Client: How does a binder grip a surface of strands where greasy side chains lie among charged ones and backbone groups need hydrogen-bond partners? That is the problem on the Rho-binding antiterminator from Marinobacter.

The target sequence is: MAGAKPFLETSLRSKLTRYILQQQMVELVYRDASGQVQVVHSRIRDLFTRPGGDFLALDKGVLLAVDHILIIDGQNLNAY

The starting minibinder, 93 residues long, is: MSPLELARRLLEINRREAAKGLPGGDPTEVKAVVEEALRKAEEGPDAEAYDEIYQLARVLLNAMQGTNTAGISLEDIADWLEERIERLIRRLA

Co-folded model of the target and the binder:
């Protein structure tokens, strides 16, 4: 196993997959590459895994590591 | 261009720009792909294919500009793009 980042828990993976299948617009709050918090409204178009962890593809070419996501639709993913 | 032709064009651009090193490069060709794919995705018989091309082209444009990515290396983005564009081409061919 070569992962430097933890992979998603099964329950969170299932929730993200449901957003993708439903083509649901969601509000995402994430930390960008500069460390600043961004808020976007977007569909989640893909969830994919690379050796470095799990990633989301959003509308308009936005790609994010899941561990940069703080809140999806009001649910805090990284409260800890 | 047809979806297949446009996807093949995008693959060529991605390979060339990745070989030069990201970020950077002249975005003119990628922007043209973005604009054509967006326009053709709005309606027509191949709208889903053009939408997929549009989204992939936006990823490349953002990578060239060094924007709208977080927590993923530009090399991984280019590799992911190659894989997804090739998969799209196989589906369209």
């Amino acid at each position: 196993m070569a992962g430097a980042k933890p992979f998603l828990e099964t329950s969170l993976r299932s929730k993200l997959t449901r957003y993708i299948l439903q083509q649901q617009m969601v509000e995402l709050v994430y930390r960008d590459a500069s460390g600043q918090v961004q808020v976007v409204h977007s569909r989640i178009r893909d969830l994919f895994t690379r050796p470095g962890g799990d990633f989301l593809a959003l509308d308009k070419g936005v790609l994010l590591a899941v561990d940069h996501i703080l809140i999806i639709d009001g649910q805090n993913l990284n409260a800890y | 261009m047809s979806p297949l032709e446009l996807a093949r064009r995008l693959l060529e651009i991605n390979r060339r720009e990745a070989a030069k090193g990201l970020p950077g490069g002249d975005p003119t060709e990628v922007k043209a792909v973005v604009e054509e794919a967006l326009r053709k995705a709005e309606e027509g018989p191949d709208a889903e294919a053009y939408d997929e091309i549009y989204q992939l082209a936006r990823v490349l444009l953002n990578a060239m500009q060094g924007t709208n990515t977080a927590g993923i290396s530009l090399e991984d983005i280019a590799d992911w793009l190659e894989e997804r564009i090739e998969r799209l081409i196989r589906r369209l061919a």

Consultant: It has to cover the nonpolar surface while compensating polar groups for the water they give up. This binder meets the site with its third and fourth helices and the loop between them. Every structure and outcome here is computed, so gains and losses reflect predictions rather than measured affinities.

Client: Each step changes the binder and is compared with the parent sequence, the best design so far. What does Ala70→Val do?

Consultant: It gives a predicted gain and is carried forward. In the binder's loop, Ala70 rests against target Asp32 and His68 and forms backbone hydrogen bonds with target Leu63 and Ala65. Valine keeps all this and also reaches target Leu64, so its branched side chain probably fills spare room without disturbing the backbone pairing.

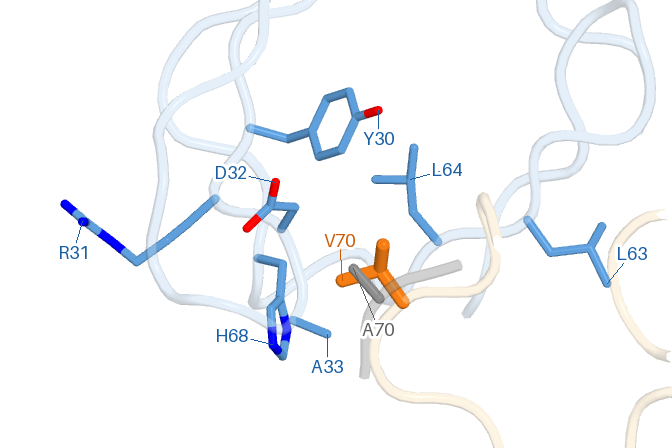
Ala70→Val, with the old side chain in gray, the new one in orange and target residues, including Asp32, Leu64 and His68, in blue. Dashes in these pictures mark polar contacts in a single prediction; the text counts only contacts that most of the models share.

Client: What about Ile13→Leu?

Consultant: The prediction is essentially unchanged, and the parent sequence stays. This position is in the binder's first helix, where neither isomer makes lasting contact with the target.

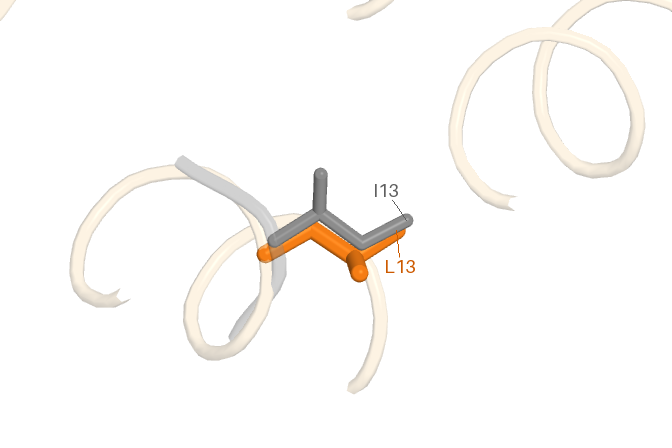
Ile13→Leu, with no target residue near enough to be drawn.

Client: How does Trp80→Leu fare?

Consultant: It is a large predicted loss, so tryptophan stays. From the fourth helix, binder Trp80 hydrogen-bonds to target Asp46 and lies against that residue, Phe48, Ala57 and Leu63. Leucine retains only Phe48. Binder Ile72 also loses its packing against target Phe48, as does binder Asp76 against target Arg50. Leucine seems too small for this space, and its side chain cannot donate a hydrogen bond.

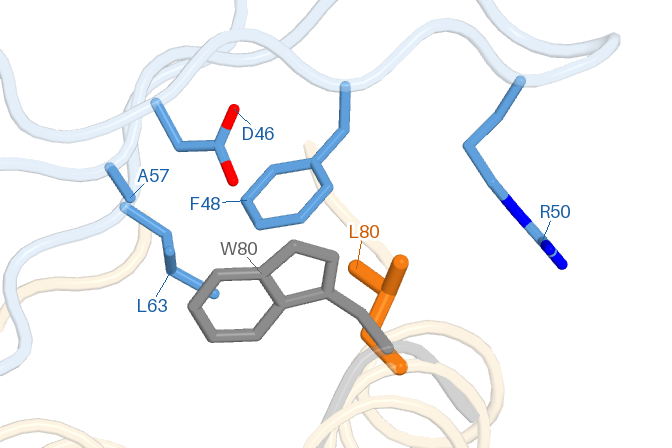
Trp80→Leu beside target Asp46, Phe48, Ala57 and Leu63.

Client: And Arg84→Asp, a turn further along that helix?

Consultant: That variant is less likely to bind, by the model, and is set aside. Binder Arg84 forms a salt bridge with target Asp46. Aspartate puts a negative charge beside that carboxylate, presumably turning attraction into repulsion.

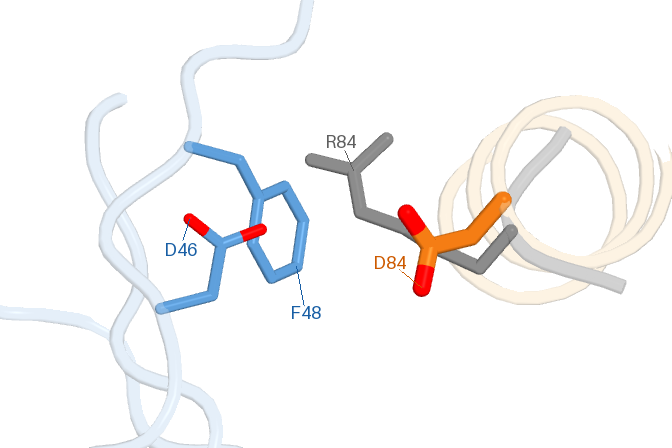
Arg84→Asp with target Asp46 and Phe48.

Client: What happens with Gln55→Glu in the third helix?

Consultant: Predicted binding holds about level, and glutamine remains. Binder Gln55 leans on target Arg45 and hydrogen-bonds to the backbone of target Lys60. Glutamate adds a salt bridge to Arg45 and a modelled hydrogen bond to the target's Gly61 backbone, but also presses against the negatively charged target Asp59. The benefits and the repulsion may cancel.

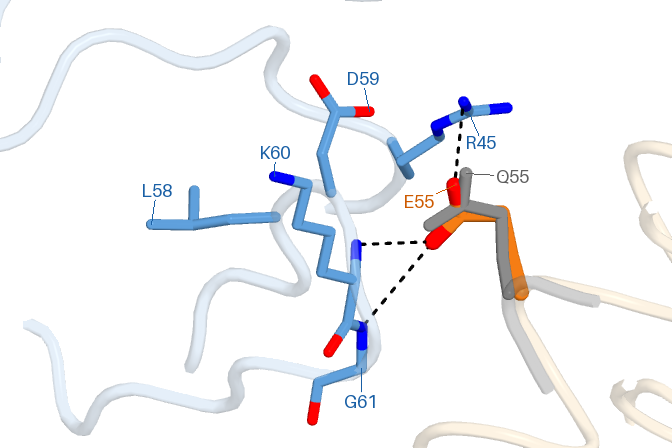
Gln55→Glu among target Arg45, Asp59, Lys60 and Gly61.

Client: Back in the loop, what comes of Thr69→Phe?

Consultant: By the model, this design is more likely to bind, and it becomes the parent sequence. Both threonine and phenylalanine only graze target Leu63, so the contacts do not explain the improvement.

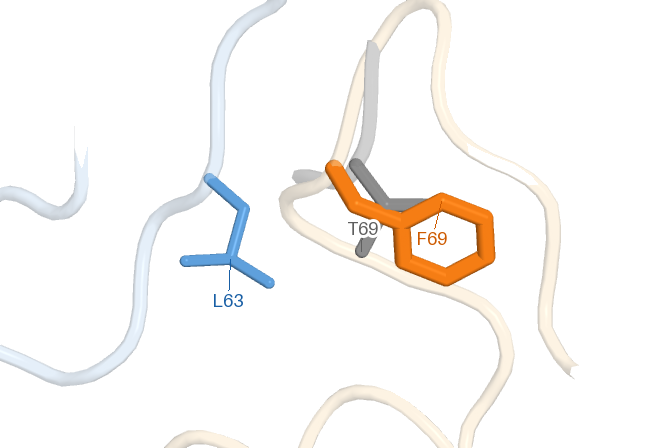
Thr69→Phe near target Leu63.

Client: How does Ile13→Leu behave in this new parent sequence?

Consultant: Again there is no clear predicted difference, and isoleucine stays. Neither side chain engages the target steadily. Binder Trp80 picks up packing against target Asp46 in this variant, with no evident benefit.

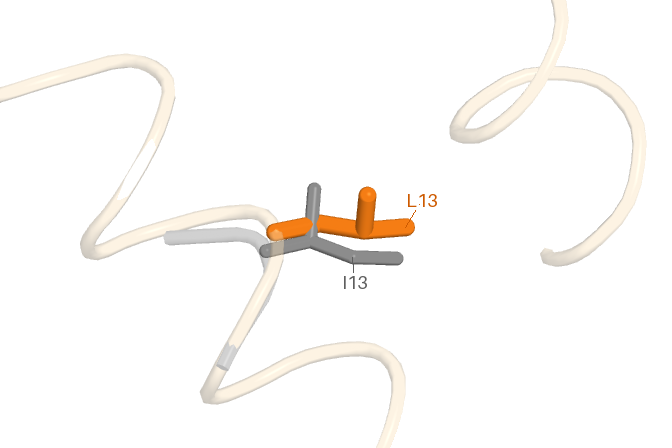
Ile13→Leu, shown without target residues because none lies close enough.

Client: What is the result of Asp79→Pro?

Consultant: A predicted loss, so the change is dropped. Binder Asp79 makes a salt bridge with target Arg50, which proline scarcely reaches. Proline also lacks the backbone amide hydrogen that a helix uses, so strain in the fourth helix may add to the cost of the missing charge.

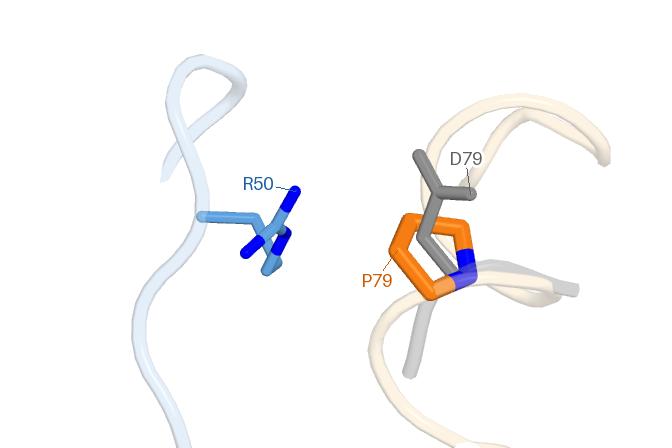
Asp79→Pro next to target Arg50.

Client: How about Gly71→Ile?

Consultant: The model makes it less likely to bind, and glycine is retained. In the loop, binder Gly71 just brushes target Phe55, Ala65 and His68. Isoleucine settles against Ala65, while binder Asp76 gains a hydrogen bond to the target's Gly52 backbone and binder Trp80 gains packing against target Asp46. These additions do not account for a loss. Perhaps the loop needs a backbone shape that glycine adopts more easily.

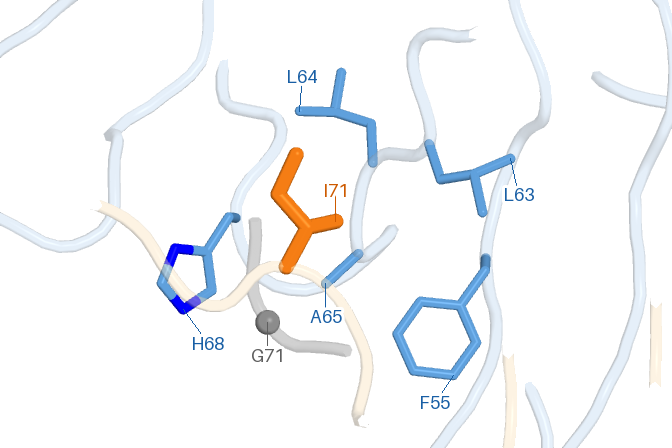
Gly71→Ile with target Phe55, Ala65 and His68.

Client: What does the step Asn62→Gln show?

Consultant: The predicted loss is large, and asparagine keeps its place. From the third helix, binder Asn62 hydrogen-bonds to the backbone of target Lys60 and Gly61. Glutamine merely rests against Gly61. Binder Asn68 also loses its contact with target Val62 and its backbone pairing with target Leu63. New contacts elsewhere, including a hydrogen bond from binder Arg58 to the target's Lys60 backbone, do not compensate. The extra methylene probably misplaces the amide and unsettles the neighbouring loop.

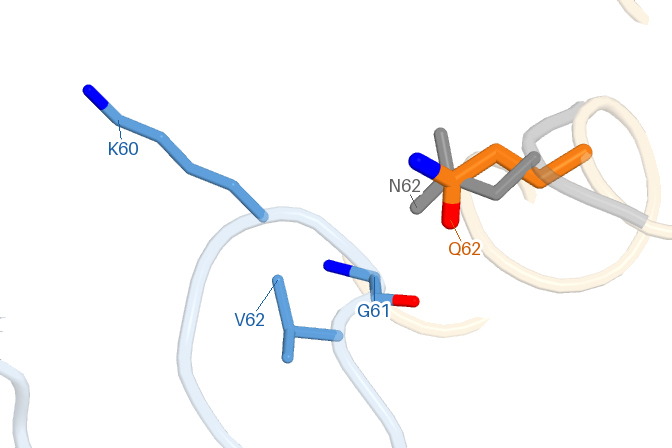
Asn62→Gln alongside target Lys60, Gly61 and Val62.

Client: And Val59→Ala, on the same helix?

Consultant: This brings a predicted gain and joins the parent sequence. Binder Val59 touches target Gly61 and Leu63, whereas alanine touches only Gly61. Around target Leu63, binder Phe69 now makes firm contact and binder Ile72 loses it. The smaller side chain may let the loop sit more comfortably, though that is an inference.

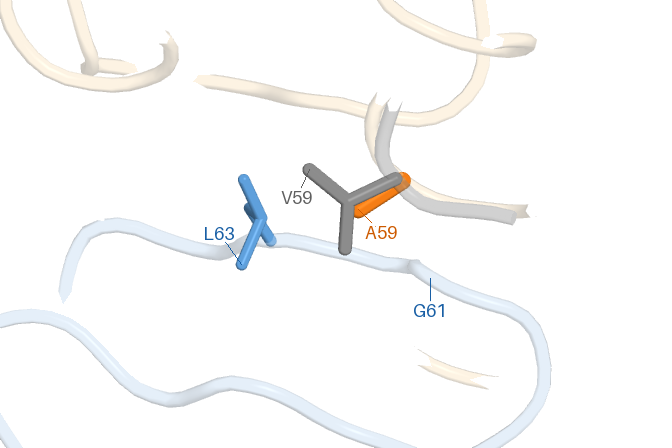
Val59→Ala facing target Gly61 and Leu63.

Client: Where does Asp76→Glu leave things?

Consultant: About where they are, by the model, so aspartate stays. On the fourth helix, binder Asp76 lies against target Arg50 and forms a salt bridge with it. Glutamate only skims target Arg50 and Phe55. Losing the bridge costs surprisingly little, possibly because binder Asp79 also pairs with that arginine.

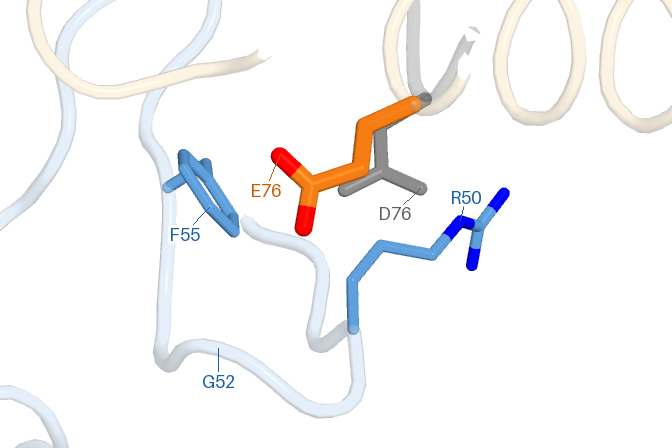
Asp76→Glu near target Arg50, Gly52 and Phe55.

Client: What about Asp51→Glu?

Consultant: It is neutral in the prediction and is not adopted. Either acid forms a salt bridge from the third helix to target Arg45, whose long, flexible side chain can probably accommodate both lengths.

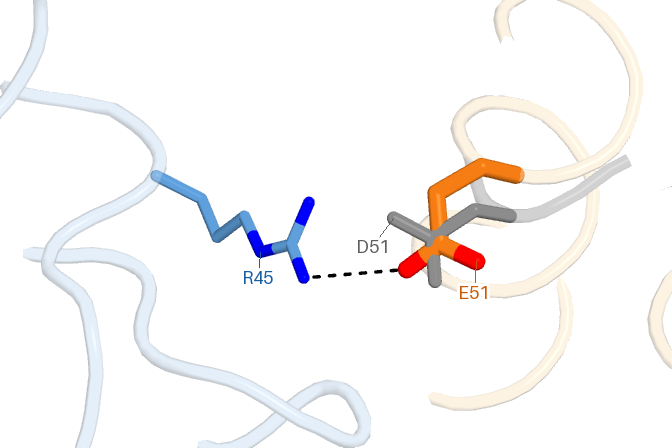
Asp51→Glu opposite target Arg45.

Client: How does Trp80→Tyr compare with the parent sequence?

Consultant: It is about as likely to bind, by the model, and tryptophan remains. Tyrosine keeps the hydrogen bond to target Asp46 and packs against that residue and target Phe48, while giving up target Ala57 and Leu63. Set beside the leucine result on an earlier parent sequence, this suggests that an aromatic ring with a hydrogen-bond donor matters more than tryptophan's full reach. These variants do not separate the ring's contribution from the donor's.

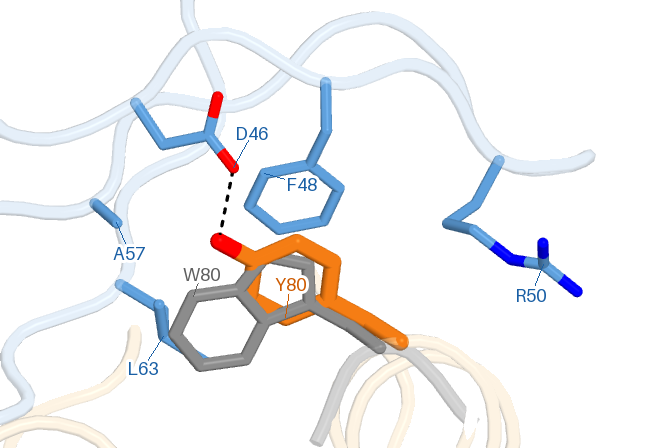
Trp80→Tyr amid target Asp46, Phe48, Ala57 and Leu63.

Client: What follows from Phe69→Tyr?

Consultant: Neither a predicted gain nor a loss, so phenylalanine stays. Both rings lie against target Leu63, and the added hydroxyl finds no evident partner on the target.

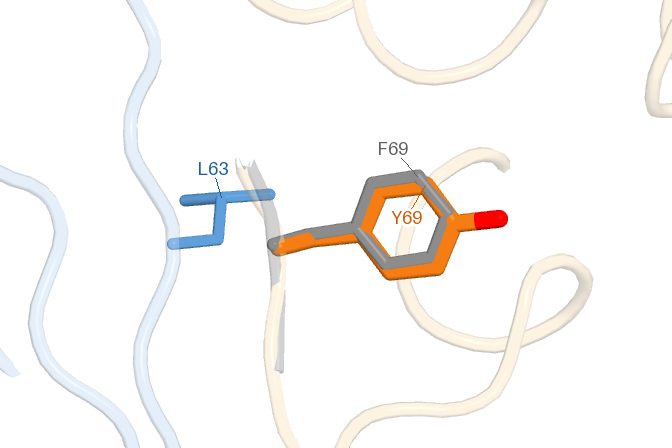
Phe69→Tyr beside target Leu63.

Client: And the neighbouring change, Asn68→Ile?

Consultant: That design is far less likely to bind, by the model, and is not kept. Binder Asn68 contacts target Val62 and makes a backbone hydrogen bond with target Leu63. Isoleucine preserves the Val62 contact but loses the bond, although binder Ile72 regains its packing against Leu63. A side chain can influence a backbone bond through the shapes it allows, and isoleucine, branched close to the backbone, plausibly disfavors the turn that asparagine supports.

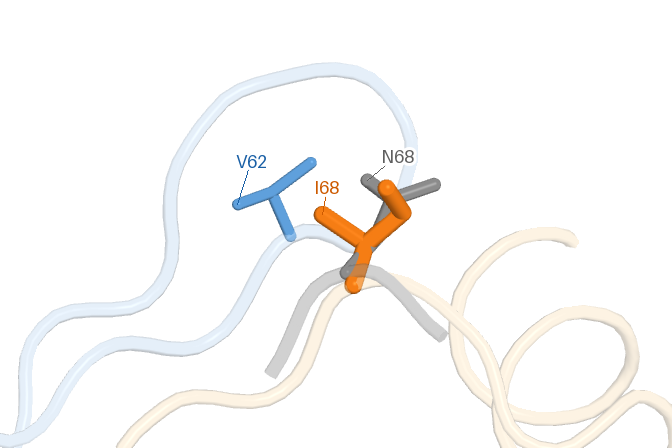
Asn68→Ile with target Val62.

Client: Which design ranks highest overall?

Consultant: The one carrying Ala70→Val + Thr69→Phe + Val59→Ala. It shows a large predicted gain over the start, and its interface is modelled with confidence.

Its sequence is: MSPLELARRLLEINRREAAKGLPGGDPTEVKAVVEEALRKAEEGPDAEAYDEIYQLARALLNAMQGTNFVGISLEDIADWLEERIERLIRRLA

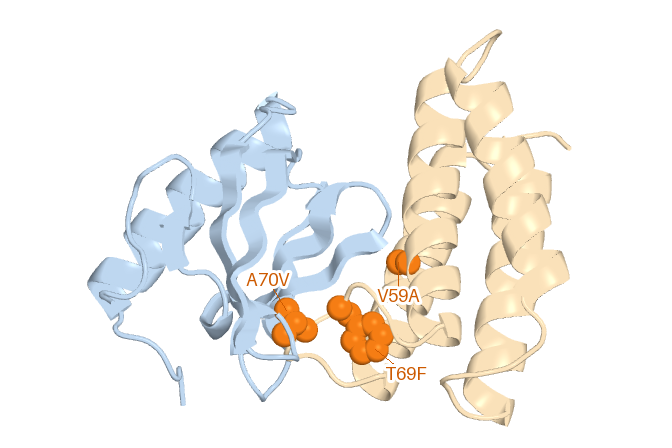
The whole final complex, with the target in pale blue, the binder in pale orange and the side chains that differ from the start as orange spheres.

Client: So what does this target want from a binder?

Consultant: The predictions favor a precise fit to the target's backbone. Binder Asn62 supplies a short amide for target Lys60 and Gly61, while the backbones of binder Asn68 and Val70 pair with the strand carrying target Leu63 and Ala65. Around that pairing, they favor a small residue at binder position 59, an aromatic ring at 69 and glycine at 71. At 70 they favor valine, which in the final design nestles among target Tyr30, Asp32, Leu64 and His68. Binder Ile72 and Ile77 add hydrophobic contacts, though no step tests them.

On the fourth helix, the predictions favor an aromatic hydrogen-bond donor at binder position 80, over target Phe48 and Asp46, and arginine at 84 to meet that same aspartate. Acidic binder residues at 51, 76 and 79 face the target's Arg45 and Arg50, with either length tolerated at 51 and 76.

The binder changes to avoid, by the model, are above all glutamine at 62, isoleucine at 68 and leucine at 80, followed by isoleucine at 71, proline at 79 and a negative charge at 84.